# Substitutions in a minibinder against a chagasin domain protein

The target is the proteinase inhibitor I42 chagasin domain-containing protein from *Nocardia terpenica*.

Target sequence: MRIPLLIVALGLTLAACGTNHSGAADPTSAAAPPPTTAAAPPVNVGADGNGKDVTLAVGQNLVVTLAANHTTGYSWQTQDLDQKIVKQDGDPEYHPAVTTSNPPIGSGGTSVWHFTGASPGTTTLVLNYARSWEQNTAPAEHFTTTIHVR

Starting binder sequence: DEEEEEEEKIKEFEKRLNILLSKHPKEYILMYGFLNYLTEKYGENKELLKKIIERGMEILKERIEKTEDEEVKESLKITLENFAELYEEVENQ

This is the structural model for those sequences.
Amino acid sequence: MRIPLLIVALGLTLAACGTNHSGAADPTSAAAPPPTTAAAPPVNVGADGNGKDVTLAVGQNLVVTLAANHTTGYSWQTQDLDQKIVKQDGDPEYHPAVTTSNPPIGSGGTSVWHFTGASPGTTTLVLNYARSWEQNTAPAEHFTTTIHVR
Amino acid sequence: DEEEEEEEKIKEFEKRLNILLSKHPKEYILMYGFLNYLTEKYGENKELLKKIIERGMEILKERIEKTEDEEVKESLKITLENFAELYEEVENQ
């Protein structure tokens, strides 16, 4: 009997029963607003979000997914994000369309970026599509979104 | 004179490789674009291209020895293998 990938997610929910696992998790403060443990679902943005506004709650995740082809040497790169307002969560992921270790030149993929609303405010996320070794060269593509954290 | 020009090109390559490795330490697929760039830029001078590839392999080996992050190390090893493959291709032309 073959079990689909959704069962892996079920295993995660069982591991999440760490209801009192870290006694030091808390807290700072019980006077805070209602519990943030039921955080809003992630906001997902693709290329059609370019030039638009996004609103996040503090603690809410933003996932930006853009087409990319790393076999050409081009990649999306952030331009001076204000980490106090919107935090970038780790390095971006790259998912090639062809899943071999050496994808053919010209094969495409997606670049996936994870962010978290860190504190109230407004900042602009700018992603530039460029070859990082070609300094002072205009990016081939841009992605910009205005992020409001509340 | 010719060797001075060669040294300048090798230093430029070192700078660009180090930028790429520092900004994208886990992204060996990006190195395909960089290797193609090297072939396009230096391919008319087979001996210079071989020296550039050799210097790149030296830099990669040094970074492999110094890095503690296993994902970064694996990416560097794959990149080193790709540099070695390019060296053999150029040598057999």
């Amino acid at each position: 009997m073959r079990i689909p990938l959704l069962i892996v997610a079920l295993g995660l929910t069982l591991a999440a029963c760490g209801t009192n696992h870290s006694g030091a998790a808390d807290p700072t403060s019980a006077a805070a607003p209602p519990p943030t443990t039921a955080a809003a679902p992630p906001v997902n943005v693709g290329a059609d979000g370019n030039g638009k506004d996004v609103t996040l709650a503090v603690g809410q995740n933003l996932v930006v997914t853009l087409a990319a082809n790393h076999t050409t040497g081009y990649s999306w790169q952030t331009q001076d994000l204000d980490q106090k307002i919107v935090k970038q969560d780790g390095d971006p992921e790259y998912h090639p369309a062809v899943t071999t270790s050496n994808p053919p030149i010209g094969s495409g993929g997606t670049s996936v970026w994870h962010f978290t609303g860190a504190s109230p405010g407004t900042t602009t996320l700018v992603l530039n599509y460029a070859r990082s070794w070609e300094q002072n060269t205009a990016p081939a593509e841009h992605f910009t979104t205005t992020i409001h954290v509340r | 004179d010719e060797e001075e020009e060669e040294e300048e090109k090798i230093k430029e390559f070192e700078k660009r490789l180090n930028i790429l490795l520092s900004k994208h330490p886990k992204e060996y697929i990006l190195m395909y674009g960089f290797l193609n760039y090297l072939t396009e830029k230096y391919g008319e001078n087979k001996e210079l291209l071989k020296k550039i590839i050799e210097r790149g392999m030296e830099i990669l080996k040094e970074r492999i020895e110094k890095t503690e992050d296993e994902e970064v190390k694996e990416s560097l090893k794959i990149t080193l293998e790709n540099f070695a493959e390019l060296y053999e291709e150029v040598e057999n032309q």

Every structure and change in binding described here is computed rather than measured.

## Step 1: L30K

The first substitution modeled is L30K, and it appears to impair binding severely. In the starting design, L30 on binder helix 2 rests against target H70, G73 and S75. With lysine, the binder cannot be placed reliably, so there are no new contacts to inspect. Burying a charge where leucine fits is a likely cost. The starting design remains the incumbent.

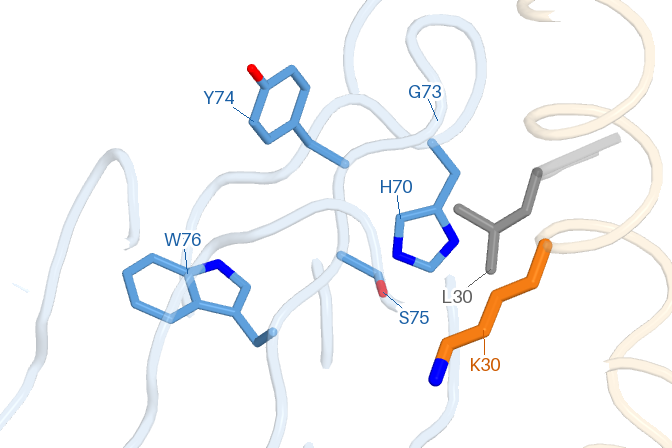
L30K with target H70, G73 and S75, showing the old side chain in gray, the new one in orange and target residues in blue. The close-ups each come from a single predicted structure, whose polar contacts are dashed; the text follows the consensus of the predictions, so the two can differ.

## Step 2: L20H

Under the L20H variant, interaction with the target is predicted to be disfavored. Position 20, on binder helix 1, touches target W133 with either side chain. The contacts alone do not explain the loss, though a rigid, polar ring may fit beside this tryptophan less well than an aliphatic group. The substitution is dropped.

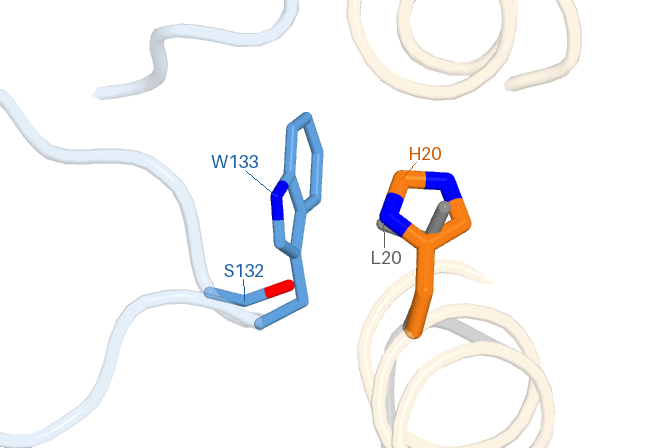
L20H beside target S132 and W133.

## Step 3: L30T

With L30T, predicted binding goes down. Threonine still meets target H70 but no longer reaches G73 or S75, and a new contact between binder K23 and target S132 does not compensate. The shorter, more polar side chain probably underfills the site, and leucine stays.

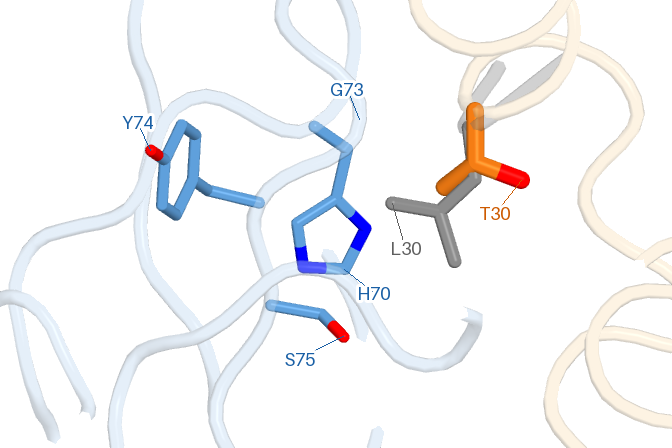
L30T with target H70, G73, Y74 and S75.

## Step 4: G33S

The G33S variant binds worse in the model. G33, on binder helix 2, forms a backbone-to-backbone hydrogen bond with target T71. Serine bonds to the backbone of target T71 and G73, but the binder shifts position. The helix may lie too close to the target here to accept even a small side chain without moving. The incumbent is unchanged.

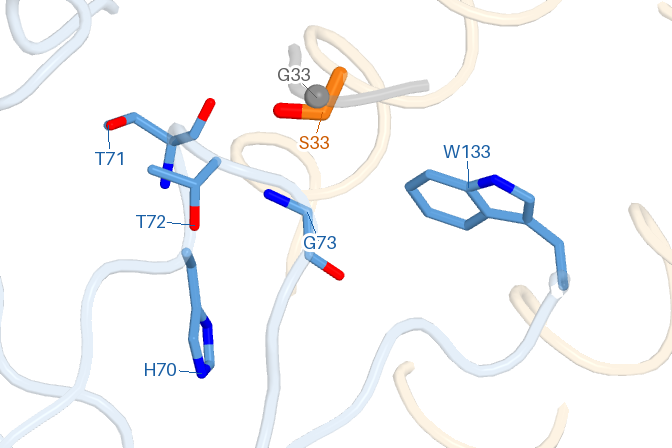
G33S near target T71, T72 and G73.

## Step 5: E27D

For the binder in complex with the target, E27D is a predicted affinity-enhancing change. This loop residue hydrogen-bonds to target H70 before and after, but aspartate is one methylene shorter, which may seat the adjoining helix more favorably. Binder I29 trades target T71 for P96, and binder N36 replaces G33 in bonding to the backbone of target T71. Binder Y28 loses its hydrogen bond to the backbone of target S101. The D27 design becomes the incumbent.

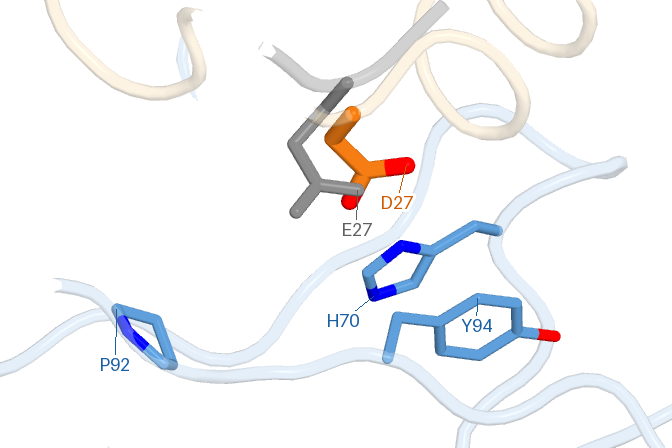
E27D with target H70, P92 and Y94.

## Step 6: K23V

What is modeled here is K23V, and it appears to impair binding. K23, on binder helix 1, only grazes target Q77 and S132, and valine makes no lasting contact. So small a difference explains little, although valine's low helix propensity could contribute. Lysine is retained.

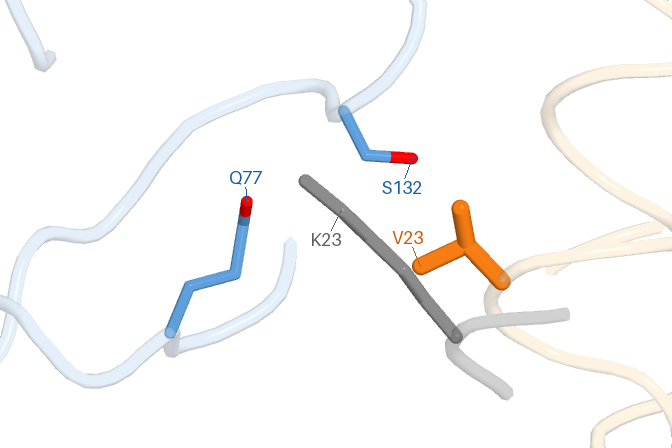
K23V near target Q77 and S132.

## Step 7: L20I

Under L20I, interaction with the target is expected to be favored. Both isomers lie against target W133, so no new partner accounts for the gain. Moving the branch nearer the backbone may ease the fit around the indole ring. I20 joins D27 in the incumbent.

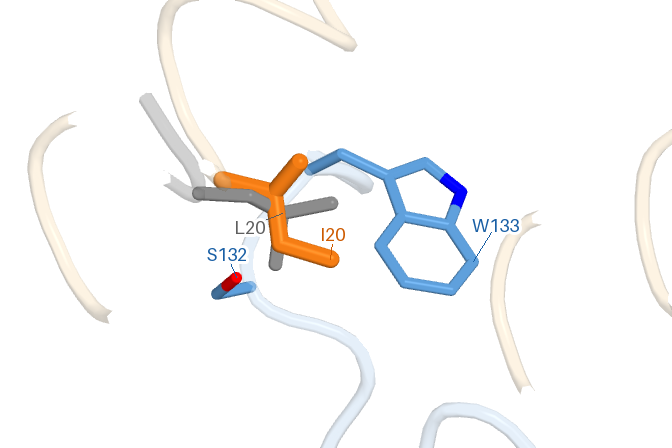
L20I beside target S132 and W133.

## Step 8: I29V

With I29V, computed binding falls. I29, on binder helix 2, nestles among target H70, Y94, P96 and P103. Valine exchanges P96 for T71 in that group, and binder N82 loses its hydrogen bond to target N102. Isoleucine's extra carbon seems useful for filling this ring-lined patch, and the incumbent keeps it.

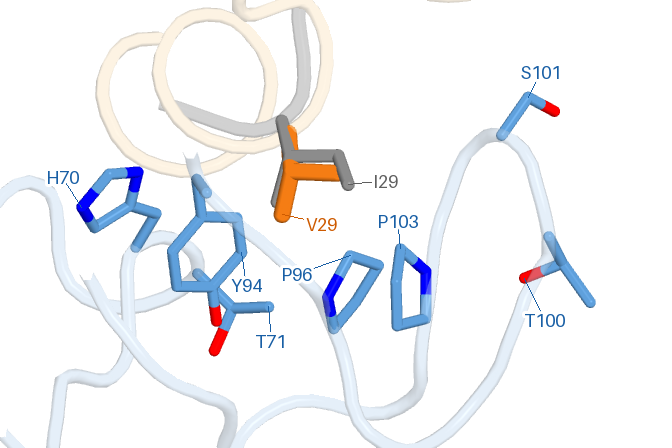
I29V among target H70, T71, Y94, P96 and P103.

## Step 9: I29Q

The I29Q variant is predicted to bind far worse. Glutamine keeps target P96 and P103 and bonds to the backbone of V98, but leaves H70 and Y94. Binder D27, Y28 and I78 gain interactions with target H70, T99 and S101 respectively, while binder N36 and N82 lose their hydrogen bonds to target T71 and N102. A polar amide apparently cannot replace well-fitted hydrophobic packing, and I29 stays.

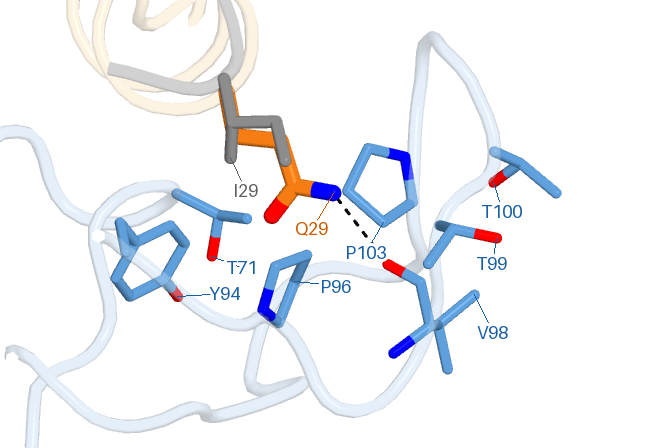
I29Q with target Y94, P96, V98 and P103.

## Step 10: R16K

In the modeled complex, R16K is a roughly affinity-neutral change. Either residue reaches from binder helix 1 to lie against target W133. Both offer a long chain with a positive tip, which suggests that arginine's guanidinium group is not specifically needed. With no clear gain, the incumbent keeps R16.

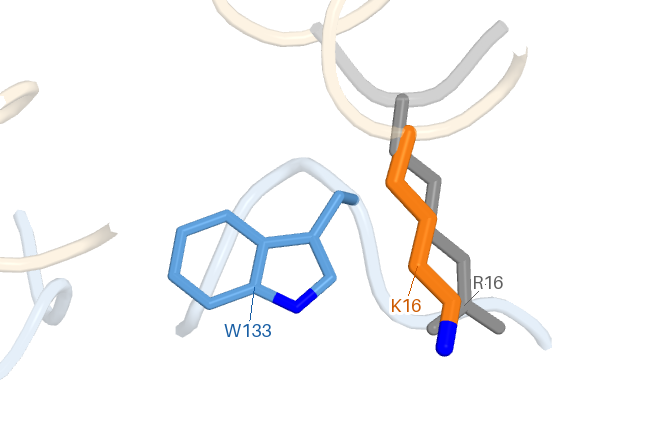
R16K beside target W133.

## Step 11: I20Y

The next substitution modeled is I20Y, and it appears to weaken binding greatly. Tyrosine still contacts target W133, binder I19 joins it there, and binder E40 gains a salt bridge to target R131. However, binder Y28, I29 and N36 lose their packing against target S101, P96 and I105 respectively. The bulky ring plausibly disturbs the seating of helix 2. The incumbent stands.

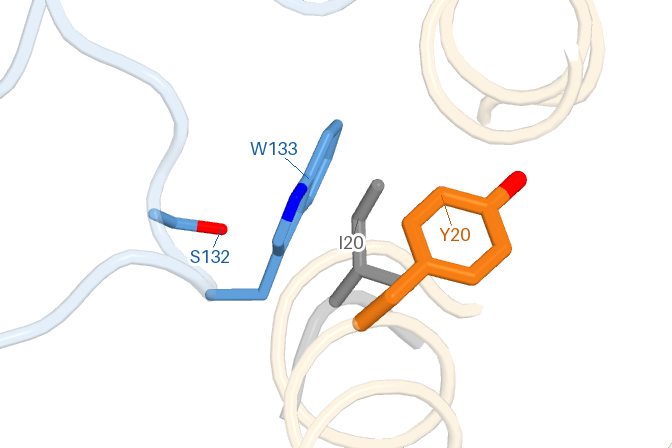
I20Y beside target S132 and W133.

## Step 12: I20A

Under I20A, the predicted interaction is favored. Alanine still touches target W133, binder I19 now reaches the same residue, and binder E40 forms a salt bridge with target R131. Tyrosine brings these gains too, but alanine does so without the losses along helix 2. A small side chain probably leaves the tryptophan room to settle among its neighbors. The incumbent now carries A20 and D27.

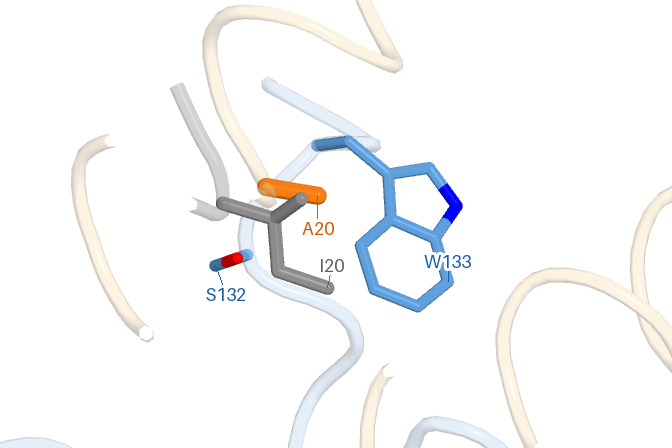
I20A beside target S132 and W133.

## Step 13: F34L

With F34L, modeled binding goes down. Leucine keeps this helix 2 position in contact with target W133, but binder Y37 leaves that tryptophan and hydrogen-bonds to target E134. The salt bridge from binder E40 to target R131 also disappears. Phenylalanine's broad ring may help organize this cluster, and it is kept.

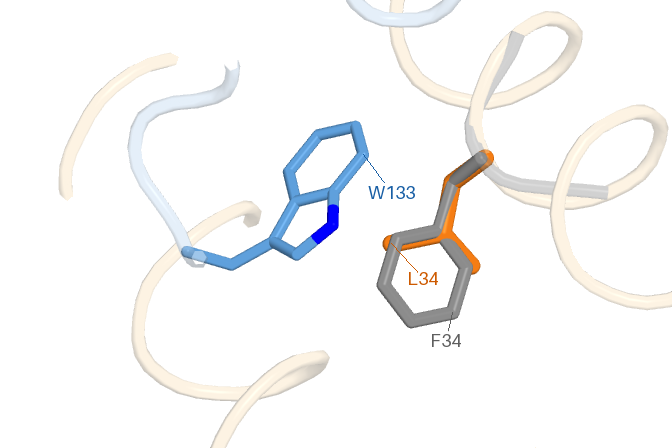
F34L beside target W133.

## Step 14: L30Y

The L30Y variant is computed to bind much worse. Tyrosine retains leucine's partners, adds target Y74 and W133, and hydrogen-bonds to target G73 and S132. Meanwhile, binder A20 loses touch with target W133. Added contacts need not mean a better fit: the ring may intrude on the tryptophan's site. L30 remains.

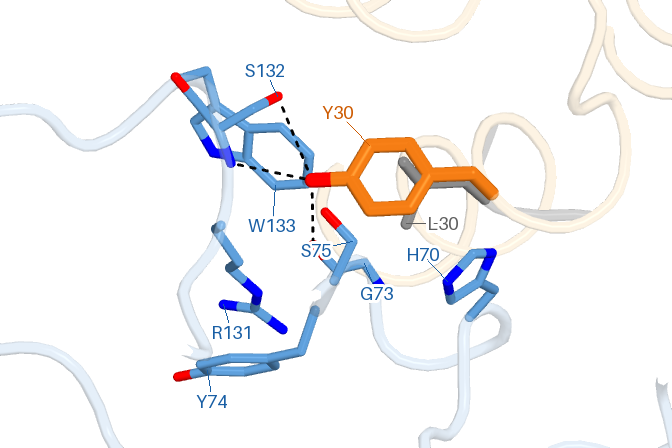
L30Y among target H70, G73, Y74, S75, S132 and W133.

## Step 15: K23G

For the bound complex, K23G is a predicted affinity-reducing change. The binder shifts, and glycine brushes target P92 in place of Q77 and S132. Binder H24 moves from target S132 to H70, and binder N36 loses its bond to target T71, although binder R16 and I19 gain interactions with target W133 and S132 respectively. Glycine, like valine, favors helices less than lysine does, so K23 may mainly support helix 1. The substitution is discarded.

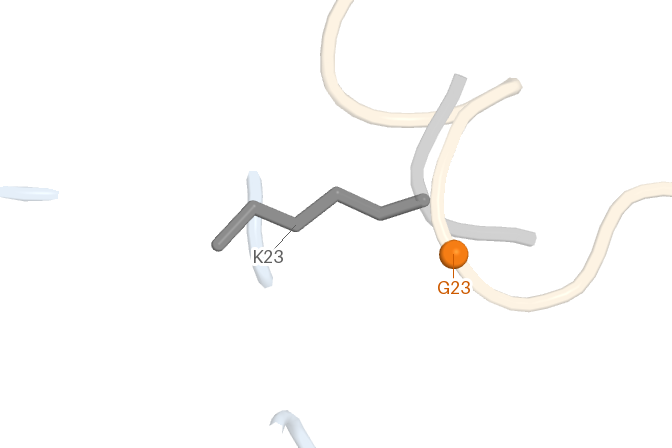
K23G with the old binder laid onto the new pose and no target residue near enough to draw.

## Step 16: L30F

What is modeled in this case is L30F, and it appears to impair binding severely. Phenylalanine keeps target H70, G73 and S75 and extends to W133, while binder A20 and H24 lose their packing against target W133 and S132 respectively. Since this echoes tyrosine without the hydroxyl, ring bulk is the likely shared problem. The incumbent keeps leucine.

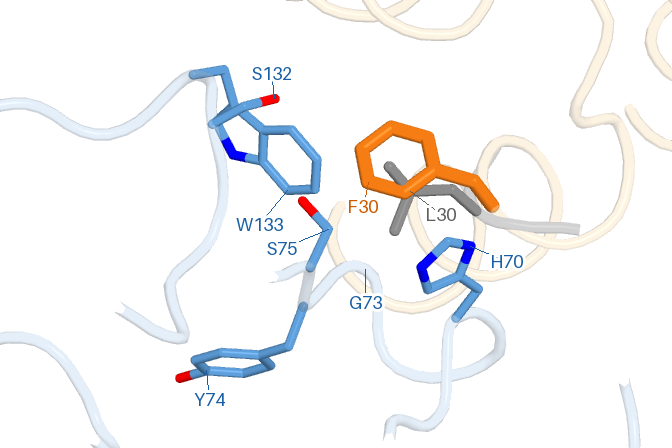
L30F among target H70, G73, S75, S132 and W133.

## The final design and what the target favors

The best design carries E27D and L20A, the latter reached by way of isoleucine. It is predicted to bind far better than the starting design, with a confidently modeled interface.

Final binder sequence: DEEEEEEEKIKEFEKRLNIALSKHPKDYILMYGFLNYLTEKYGENKELLKKIIERGMEILKERIEKTEDEEVKESLKITLENFAELYEEVENQ

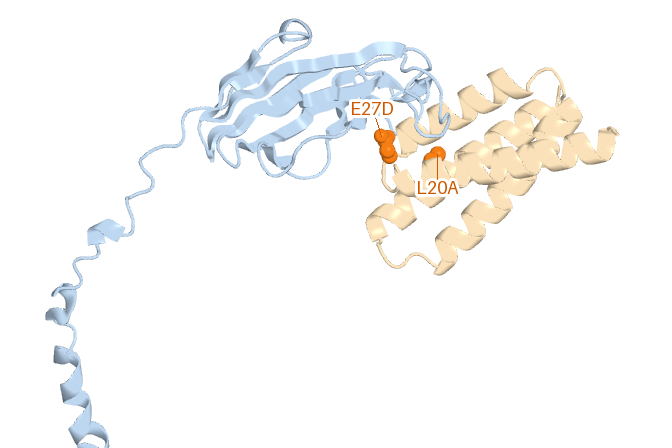
The final complex, with the target in pale blue, the binder in pale orange and the side chains introduced by L20A and E27D as orange spheres.

Around target W133, the predictions favor a small, nonpolar residue at binder position 20, with binder R16, I19, F34 and Y37 sharing the packing. Position 34 does better with phenylalanine than leucine, while position 16 accepts arginine or lysine. Alongside, binder H24 hydrogen-bonds to target S132 and binder E40 pairs with target R131, though neither is varied here.

Around target H70, the predictions favor closely fitted aliphatic side chains on the binder, isoleucine at 29 and leucine at 30, together with a short acidic residue at 27 and glycine at 33. They also favor a helix-friendly lysine at 23, despite its minimal contact.

The binder substitutions they advise against are rings at 20 or 30, shorter or polar side chains at 29 or 30, a positive charge at 30, serine at 33 and poor helix formers at 23.